Mutating a minibinder against a UPF0175 family protein

Let's begin with a tryptophan. It sits on a helix of our target, a UPF0175 family protein from Verrucomicrobiae, and side chains from two helices of our 68-residue minibinder gather around it.

Here is the target, possibly a single domain of the protein: MPASSTVSTRLAESEVALIQSLAELEGCDRATLIKTLLRSGLENLRRERAVEAYRREKVTLSRAAELAGLGPWDFLALMESEKLELHYDVNEFREDLDRLP

And here is the starting binder: SKEKALLELLFKRYAGLEAIKKRGIELPEELKKEAIKKLRKLAKRDISEKNKKLHDEFVSRIIEAAEQ

Backbone model:
């Protein structure tokens, strides 16, 4: 079984009420909805940070994919949707080709 | 590891080649031929079972993109 820990925080009363009403609509308990929303939010944040790090040239292409938690093909799809431009030219292709074994 | 480094280079090459194509730039014909020749040779290398699927996918897609 995976390890787990308890995390506690305070939310505005209106937020708690919304969470409860949405959980009832979805037919799940409040804890289940909170976990689902946190997982989705964490995934989105990872992807946003990875895209920004790559756009700012702080990380390599491969490192950005790792940070996003995505395989190469999924990360390429993300780059297209985020309109990331890879500055890469024919001379770089020639140089990279020479590095192949 | 050497295999991971190779996969990262292949990833960069595919992403880079697609970027070149999106800008409407053609690779010189001699460079296309050189790339295809090297990649076909690379496709014959022993790659660990763990990485073989991804390696073969990159090699195949780069060859396909270079031929276009």
């Amino acid at each position: 079984m995976p390890a787990s820990s308890t995390v506690s925080t305070r939310l505005a009363e209106s937020e708690v009420a919304l969470i409860q009403s949405l959980a009832e609509l979805e037919g799940c308990d409040r804890a289940t909805l909170i976990k689902t929303l946190l997982r989705s939010g964490l995934e989105n944040l990872r992807r946003e940070r990875a895209v920004e790090a790559y756009r700012r040239e702080k990380v390599t292409l491969s490192r950005a994919a790792e940070l996003a938690g995505l395989g190469p093909w999924d990360f390429l799809a993300l780059m297209e949707s985020e309109k990331l431009e890879l500055h890469y030219d024919v001379n770089e292709f020639r140089e990279d080709l020479d590095r192949l074994p | 590891s050497k295999e991971k480094a190779l996969l990262e280079l292949l990833f960069k090459r595919y992403a880079g080649l697609e970027a070149i194509k999106k800008r409407g730039i053609e690779l010189p014909e001699e460079l296309k031929k050189e790339a295809i020749k090297k990649l076909r040779k690379l496709a014959k290398r022993d790659i660990s079972e763990k990485n073989k699927k991804l390696h073969d996918e990159f090699v195949s897609r780069i060859i396909e993109a270079a031929e276009q």

That tryptophan is the target's Trp73, beside a largely nonpolar patch of Leu61, Ser62, Pro72 and Leu76. The site continues through a loop around Tyr88 to a helix bearing Phe93, Asp96 and Leu97. The binder's first helix spans these regions, its second lies by the Phe93 helix, and its third meets Trp73.

Every structure and binding change you'll see is a computer's prediction, with nothing measured. Each mutant is made from the baseline, the best binder so far, and compared with it.

1. We start with L31F, in the binder's second helix, where leucine rests against the target's Phe93 and Arg94. Here's the takeaway: predicted binding deteriorates sharply. The model cannot place this mutant reliably, so there are no contacts to explain the loss. We keep leucine.

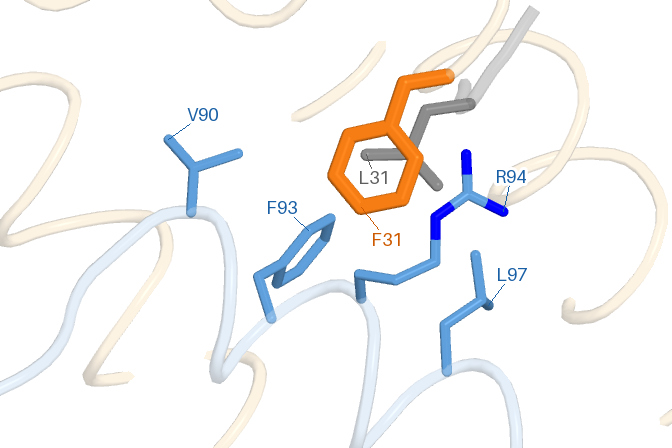
L31F beside the target's Val90, Phe93, Arg94 and Leu97, with the old side chain gray, the new one orange and target residues blue. Here and below, any dashes link polar atoms that lie close in one sampled model; the discussion ignores those that don't recur across predictions.

2. In the first helix, I20V shortens an isoleucine lying against the target's Tyr88 and Asp89. After this mutation, the binder is expected to lose affinity. Valine keeps both neighbors, and the binder's Glu34 gains a salt bridge to the target's Arg94. Presumably the smaller side chain fills the space less well. Isoleucine stays.

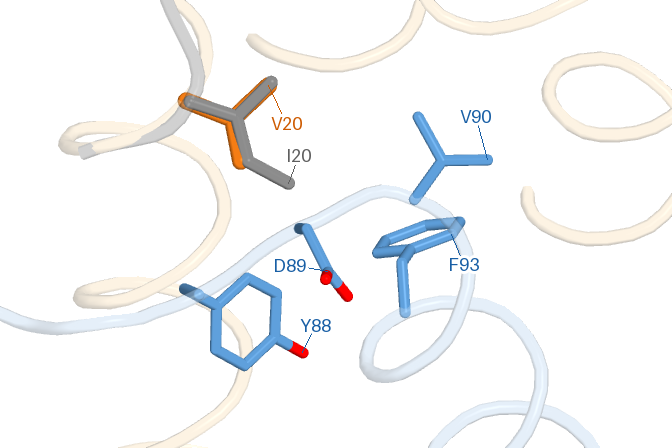
I20V with the target's Tyr88, Asp89, Val90 and Phe93.

3. Nearby, R23H replaces an arginine that hydrogen-bonds to the target's backbone at Leu86 and Tyr88. Predicted binding after R23H is weaker. Histidine merely grazes the target's Glu85; shorter and usually uncharged, it probably suits the loop's backbone oxygens poorly. We leave it behind.

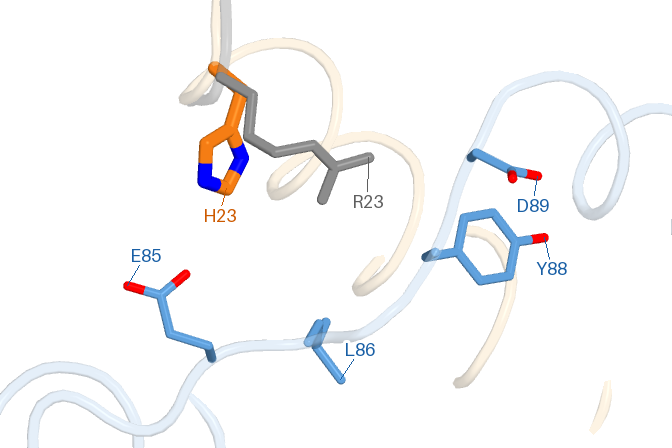
R23H with the target's Glu85, Leu86, Tyr88 and Asp89.

4. R23I exchanges that same loop-binding arginine for isoleucine. Relative to the baseline, this makes a much poorer binder in the model, and no dependable complex emerges. A short, greasy side chain plausibly has little to offer polar backbone, so arginine remains.

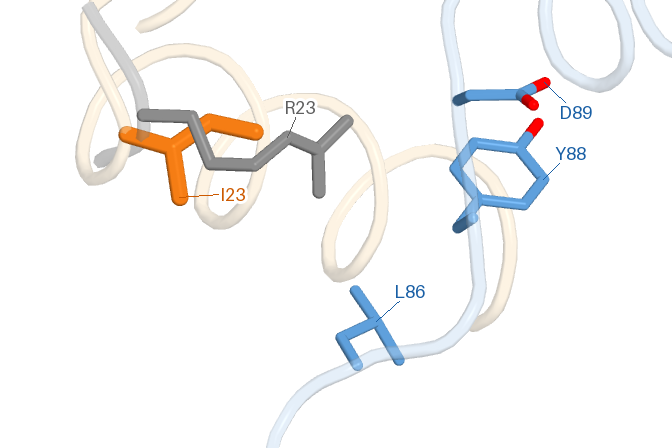
R23I with the target's Leu86, Tyr88 and Asp89.

5. F11S changes a first-helix phenylalanine nestled among the target's Leu61, Ser62, Pro72 and Leu76. This mutant is one to drop: it is predicted to bind far worse. Its position on the target is uncertain, but tiny, polar serine would likely leave that patch unfilled.

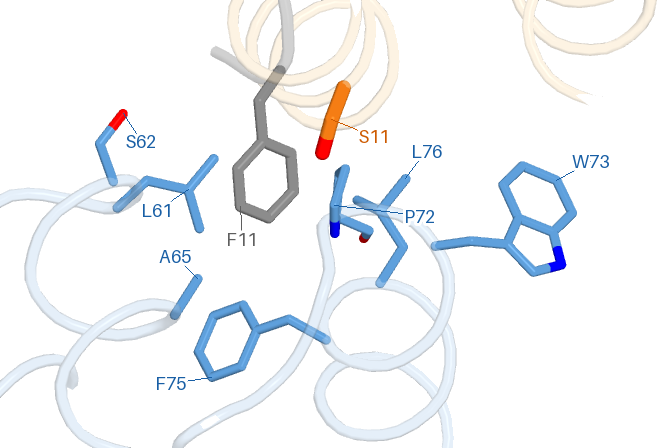
F11S with target residues including Leu61, Ser62, Pro72 and Leu76.

6. E34S removes a second-helix glutamate that touches the target's Leu97 and sits near the like-charged Asp98. For the complex, this is computed to be an affinity-neutral change. Serine just brushes Leu97, while the binder's Lys38 and Leu42 pick up contacts with the target's Leu100. Lost packing may offset the relief from repulsion. The baseline stands.

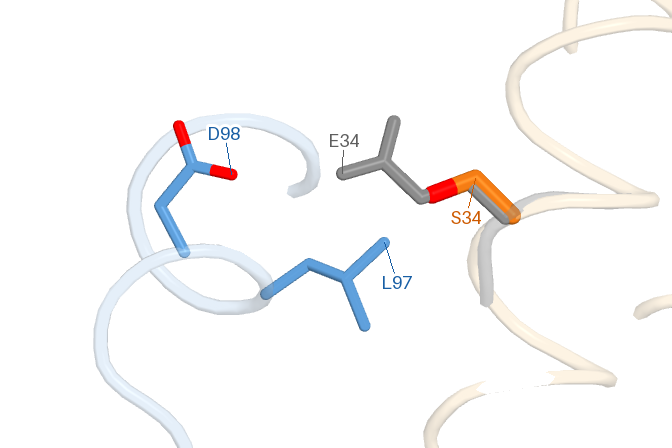
E34S with the target's Leu97 and Asp98.

7. R45M alters the loop after the binder's second helix, where arginine leans on the target's Pro101. The takeaway here is that predicted binding holds steady. Methionine finds no lasting partner, though the binder's Lys38 and Leu42 again engage the target's Leu100. The arginine seems dispensable, but we have no reason to replace it.

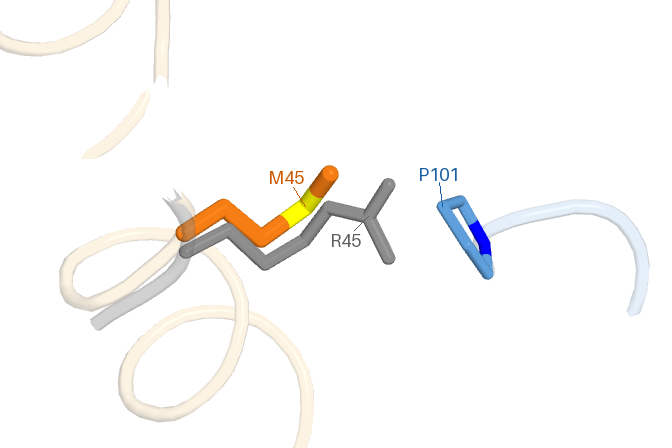
R45M with the target's Pro101.

8. A15V enlarges a first-helix alanine in light contact with the target's Leu61, Leu76 and Leu86. After A15V, the model anticipates a large loss of affinity and offers no trustworthy arrangement of the pair. Branched valine may crowd those leucines, and it also favors helices less. Alanine stays.

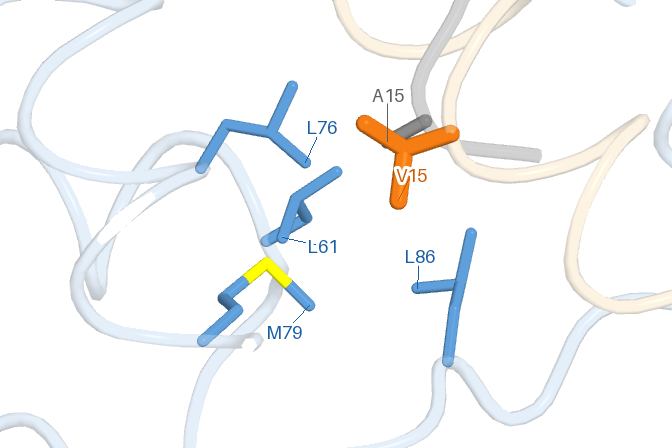
A15V with the target's Leu61, Leu76, Met79 and Leu86.

9. E18I replaces a first-helix glutamate that has no persistent contact with the target. Binding after E18I is predicted to be stronger. Isoleucine has no regular target partner either, so the contacts don't explain the gain; it could reflect the lost charge or packing within the binder. This mutant becomes our baseline.

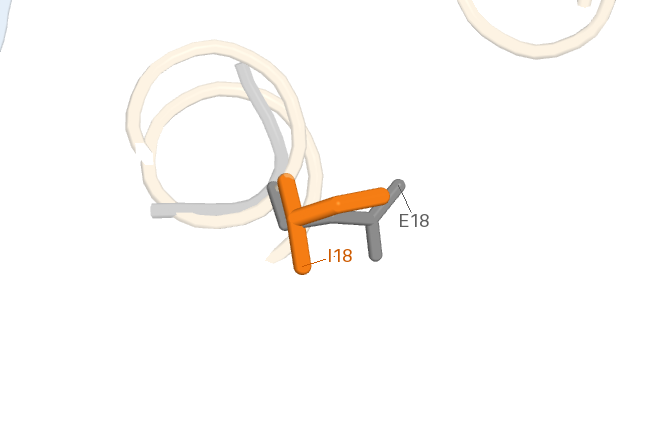
E18I, with no target residue near enough to be drawn.

10. R13M, also in the first helix, changes an arginine that now lies against the target's Phe93, Asp96 and Leu97 and hydrogen-bonds to the Asp96 backbone. Relative to the baseline, R13M makes a much better binder by prediction. Methionine gives up the hydrogen bond, keeps those neighbors and adds the target's Leu100. Elsewhere, the binder's Ile20 reaches the target's Val90, and its Lys38 loses a hydrogen bond to the target's Leu97. Methionine probably suits this largely oily surface because it offers length and flexibility without a charge to bury. We carry it forward with E18I.

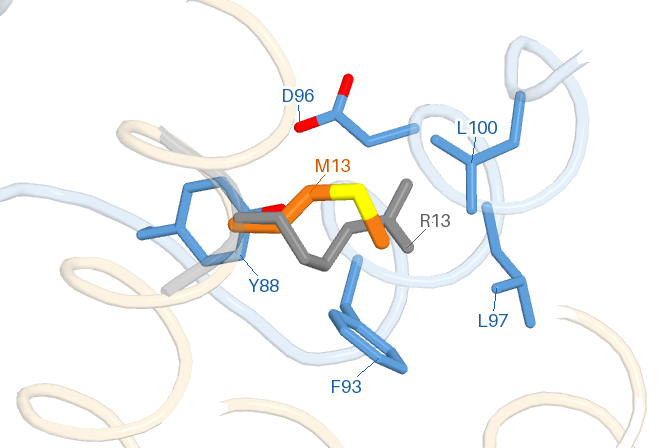
R13M with the target's Tyr88, Phe93, Asp96, Leu97 and Leu100.

11. F11L returns us to the phenylalanine on the target's Leu61, Ser62, Pro72 and Leu76. This mutant goes out, with poorer predicted binding. Leucine touches the same residues, but likely covers them less fully than a flat aromatic ring does.

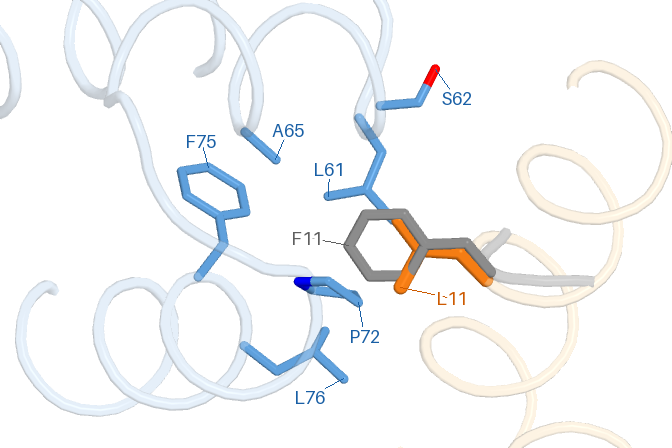
F11L with the target's Leu61, Ser62, Ala65, Pro72, Phe75 and Leu76.

12. F11W puts a larger ring system in place of that phenylalanine, on the same patch. In the modelled complex, it is an affinity-reducing change. Tryptophan reaches the target's Ala65 and Phe75 but leaves Leu76, and distant contacts shift too, with the binder's Pro28 slipping off the target's Val90. Taken with serine and leucine, this suggests a pocket that fits phenylalanine closely, so we retain it.

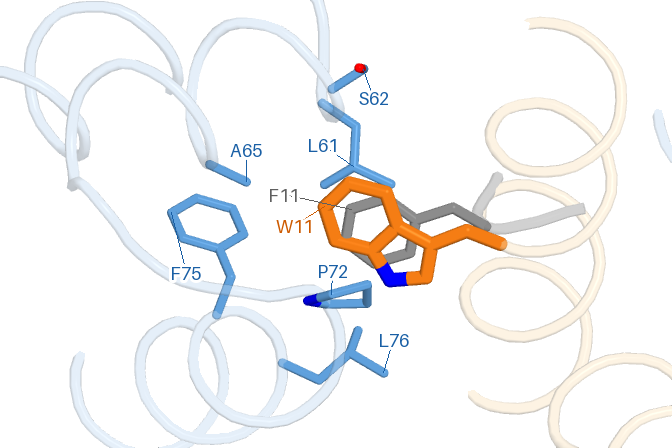
F11W with the target's Leu61, Ser62, Ala65, Pro72, Phe75 and Leu76.

13. L9Y changes a first-helix leucine touching the target's Asp96, Arg99 and Leu100. Our takeaway for L9Y: computed binding hardly moves. Tyrosine hydrogen-bonds to Arg99 but loses Leu100, which the binder's Leu10 now meets. These exchanges may simply cancel, and we stay with leucine.

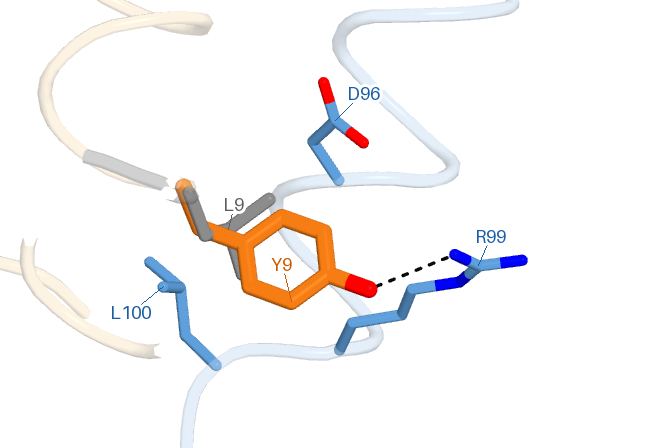
L9Y with the target's Asp96, Arg99 and Leu100.

14. K22Q neutralizes a first-helix lysine that forms a salt bridge with the target's Glu80. After K22Q, expected affinity is on a par with the baseline. Glutamine makes no sustained contact, so the bridge probably contributes little, as is common where water competes for the charges. Lysine stays.

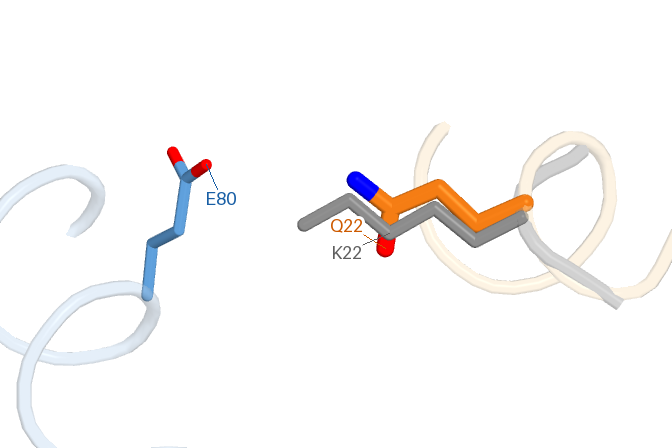
K22Q with the target's Glu80.

15. I25T lies in the loop after the binder's first helix, where isoleucine only skims the target's Val90. Predicted binding afterward is about the same. Threonine skims it too, and so slight a contact seems indifferent to polarity. The baseline is unchanged.

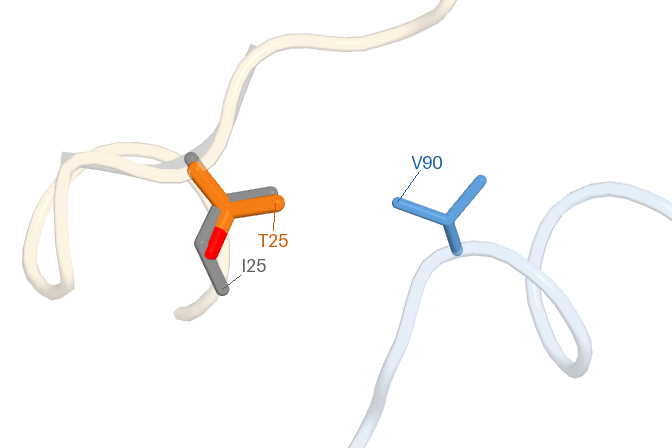
I25T with the target's Val90.

16. L31Y revisits the leucine against the target's Phe93 and Arg94. Relative to the baseline, it gives a roughly equivalent binder in the model. Tyrosine keeps both neighbors and adds the target's Val90, while the binder's Met13 loses the target's Leu97. Bulk alone therefore seems unable to explain the phenylalanine result, although that came on an earlier baseline. We keep leucine.

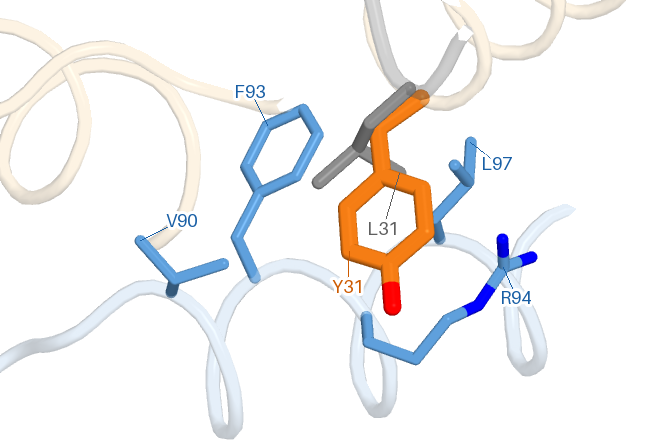
L31Y with the target's Val90, Phe93, Arg94 and Leu97.

17. We try R45M on the current baseline, whose loop arginine still rests on the target's Pro101. For this mutant, the prediction is no real gain or loss. Methionine holds the proline contact this time, again suggesting that the charge matters little here. We don't adopt it.

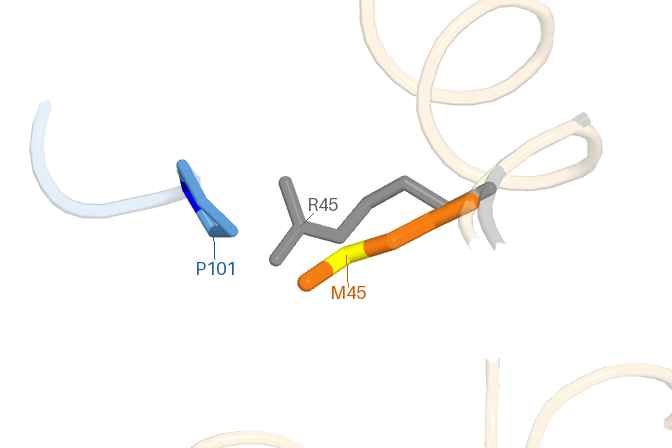
R45M with the target's Pro101.

18. R23K swaps lysine for the arginine bonded to the target's backbone at Leu86 and Tyr88. For the bound pair, the change is predicted to be affinity-neutral. Lysine touches those residues only faintly, without the hydrogen bonds. Recalling histidine and isoleucine, we can infer that length and positive charge may matter more than the bonds themselves. Arginine stays.

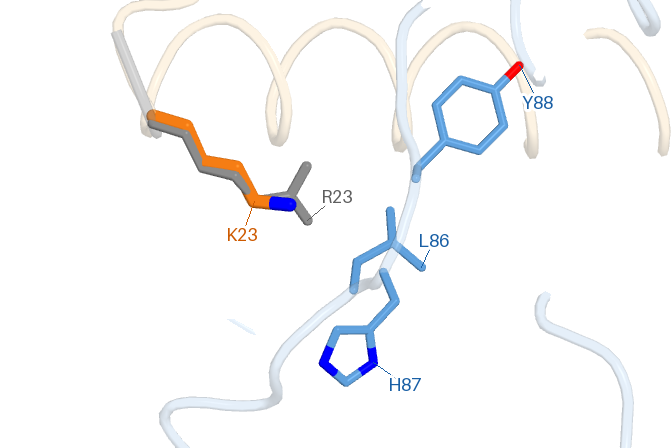
R23K with the target's Leu86, His87 and Tyr88.

19. L31E puts a negative charge where leucine meets the target's Phe93 and Arg94. The takeaway is that modelled binding stays level. Glutamate trades the packing for a salt bridge to Arg94, which perhaps compensates. With both this and tyrosine tolerated, the phenylalanine result remains unexplained. We keep the baseline.

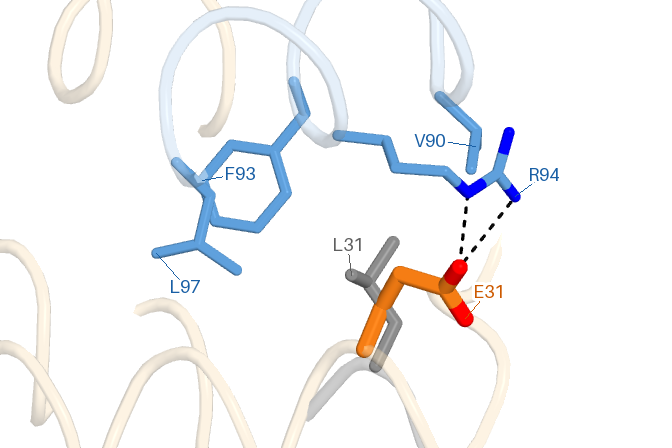
L31E with the target's Val90, Phe93, Arg94 and Leu97.

That leaves mutant 10 as our best design, carrying E18I and R13M and predicted to bind far better than the start, with a confidently modelled interface.

Here is its sequence: SKEKALLELLFKMYAGLIAIKKRGIELPEELKKEAIKKLRKLAKRDISEKNKKLHDEFVSRIIEAAEQ

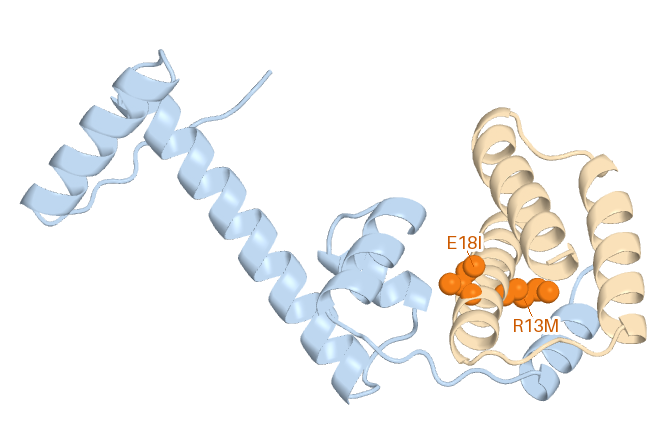
The final complex, with the target pale blue, the binder pale orange and the side chains changed by E18I and R13M as orange spheres.

So what does this target want? The predictions favor an interface carried by the binder's first helix: phenylalanine at 11 on the target's Leu61 and Pro72 patch, and flexible, nonpolar methionine at 13 against the target's Phe93, Leu97 and Leu100. They also favor small alanine at binder position 15, isoleucine at 20, and a long, positive side chain at 23, facing the target's loop. Isoleucine at 18 helps for reasons the contacts don't reveal.

The binder's Tyr14, Glu57, Phe58 and Arg61 surround our opening tryptophan, but we haven't tested them. Binder positions 9, 22, 25, 34 and 45 tolerate the replacements tried, and 31 accepts tyrosine or glutamate. What the predictions warn against is resizing 11, enlarging 15, shortening 20, putting a short, uncharged residue at 23, or using phenylalanine at 31.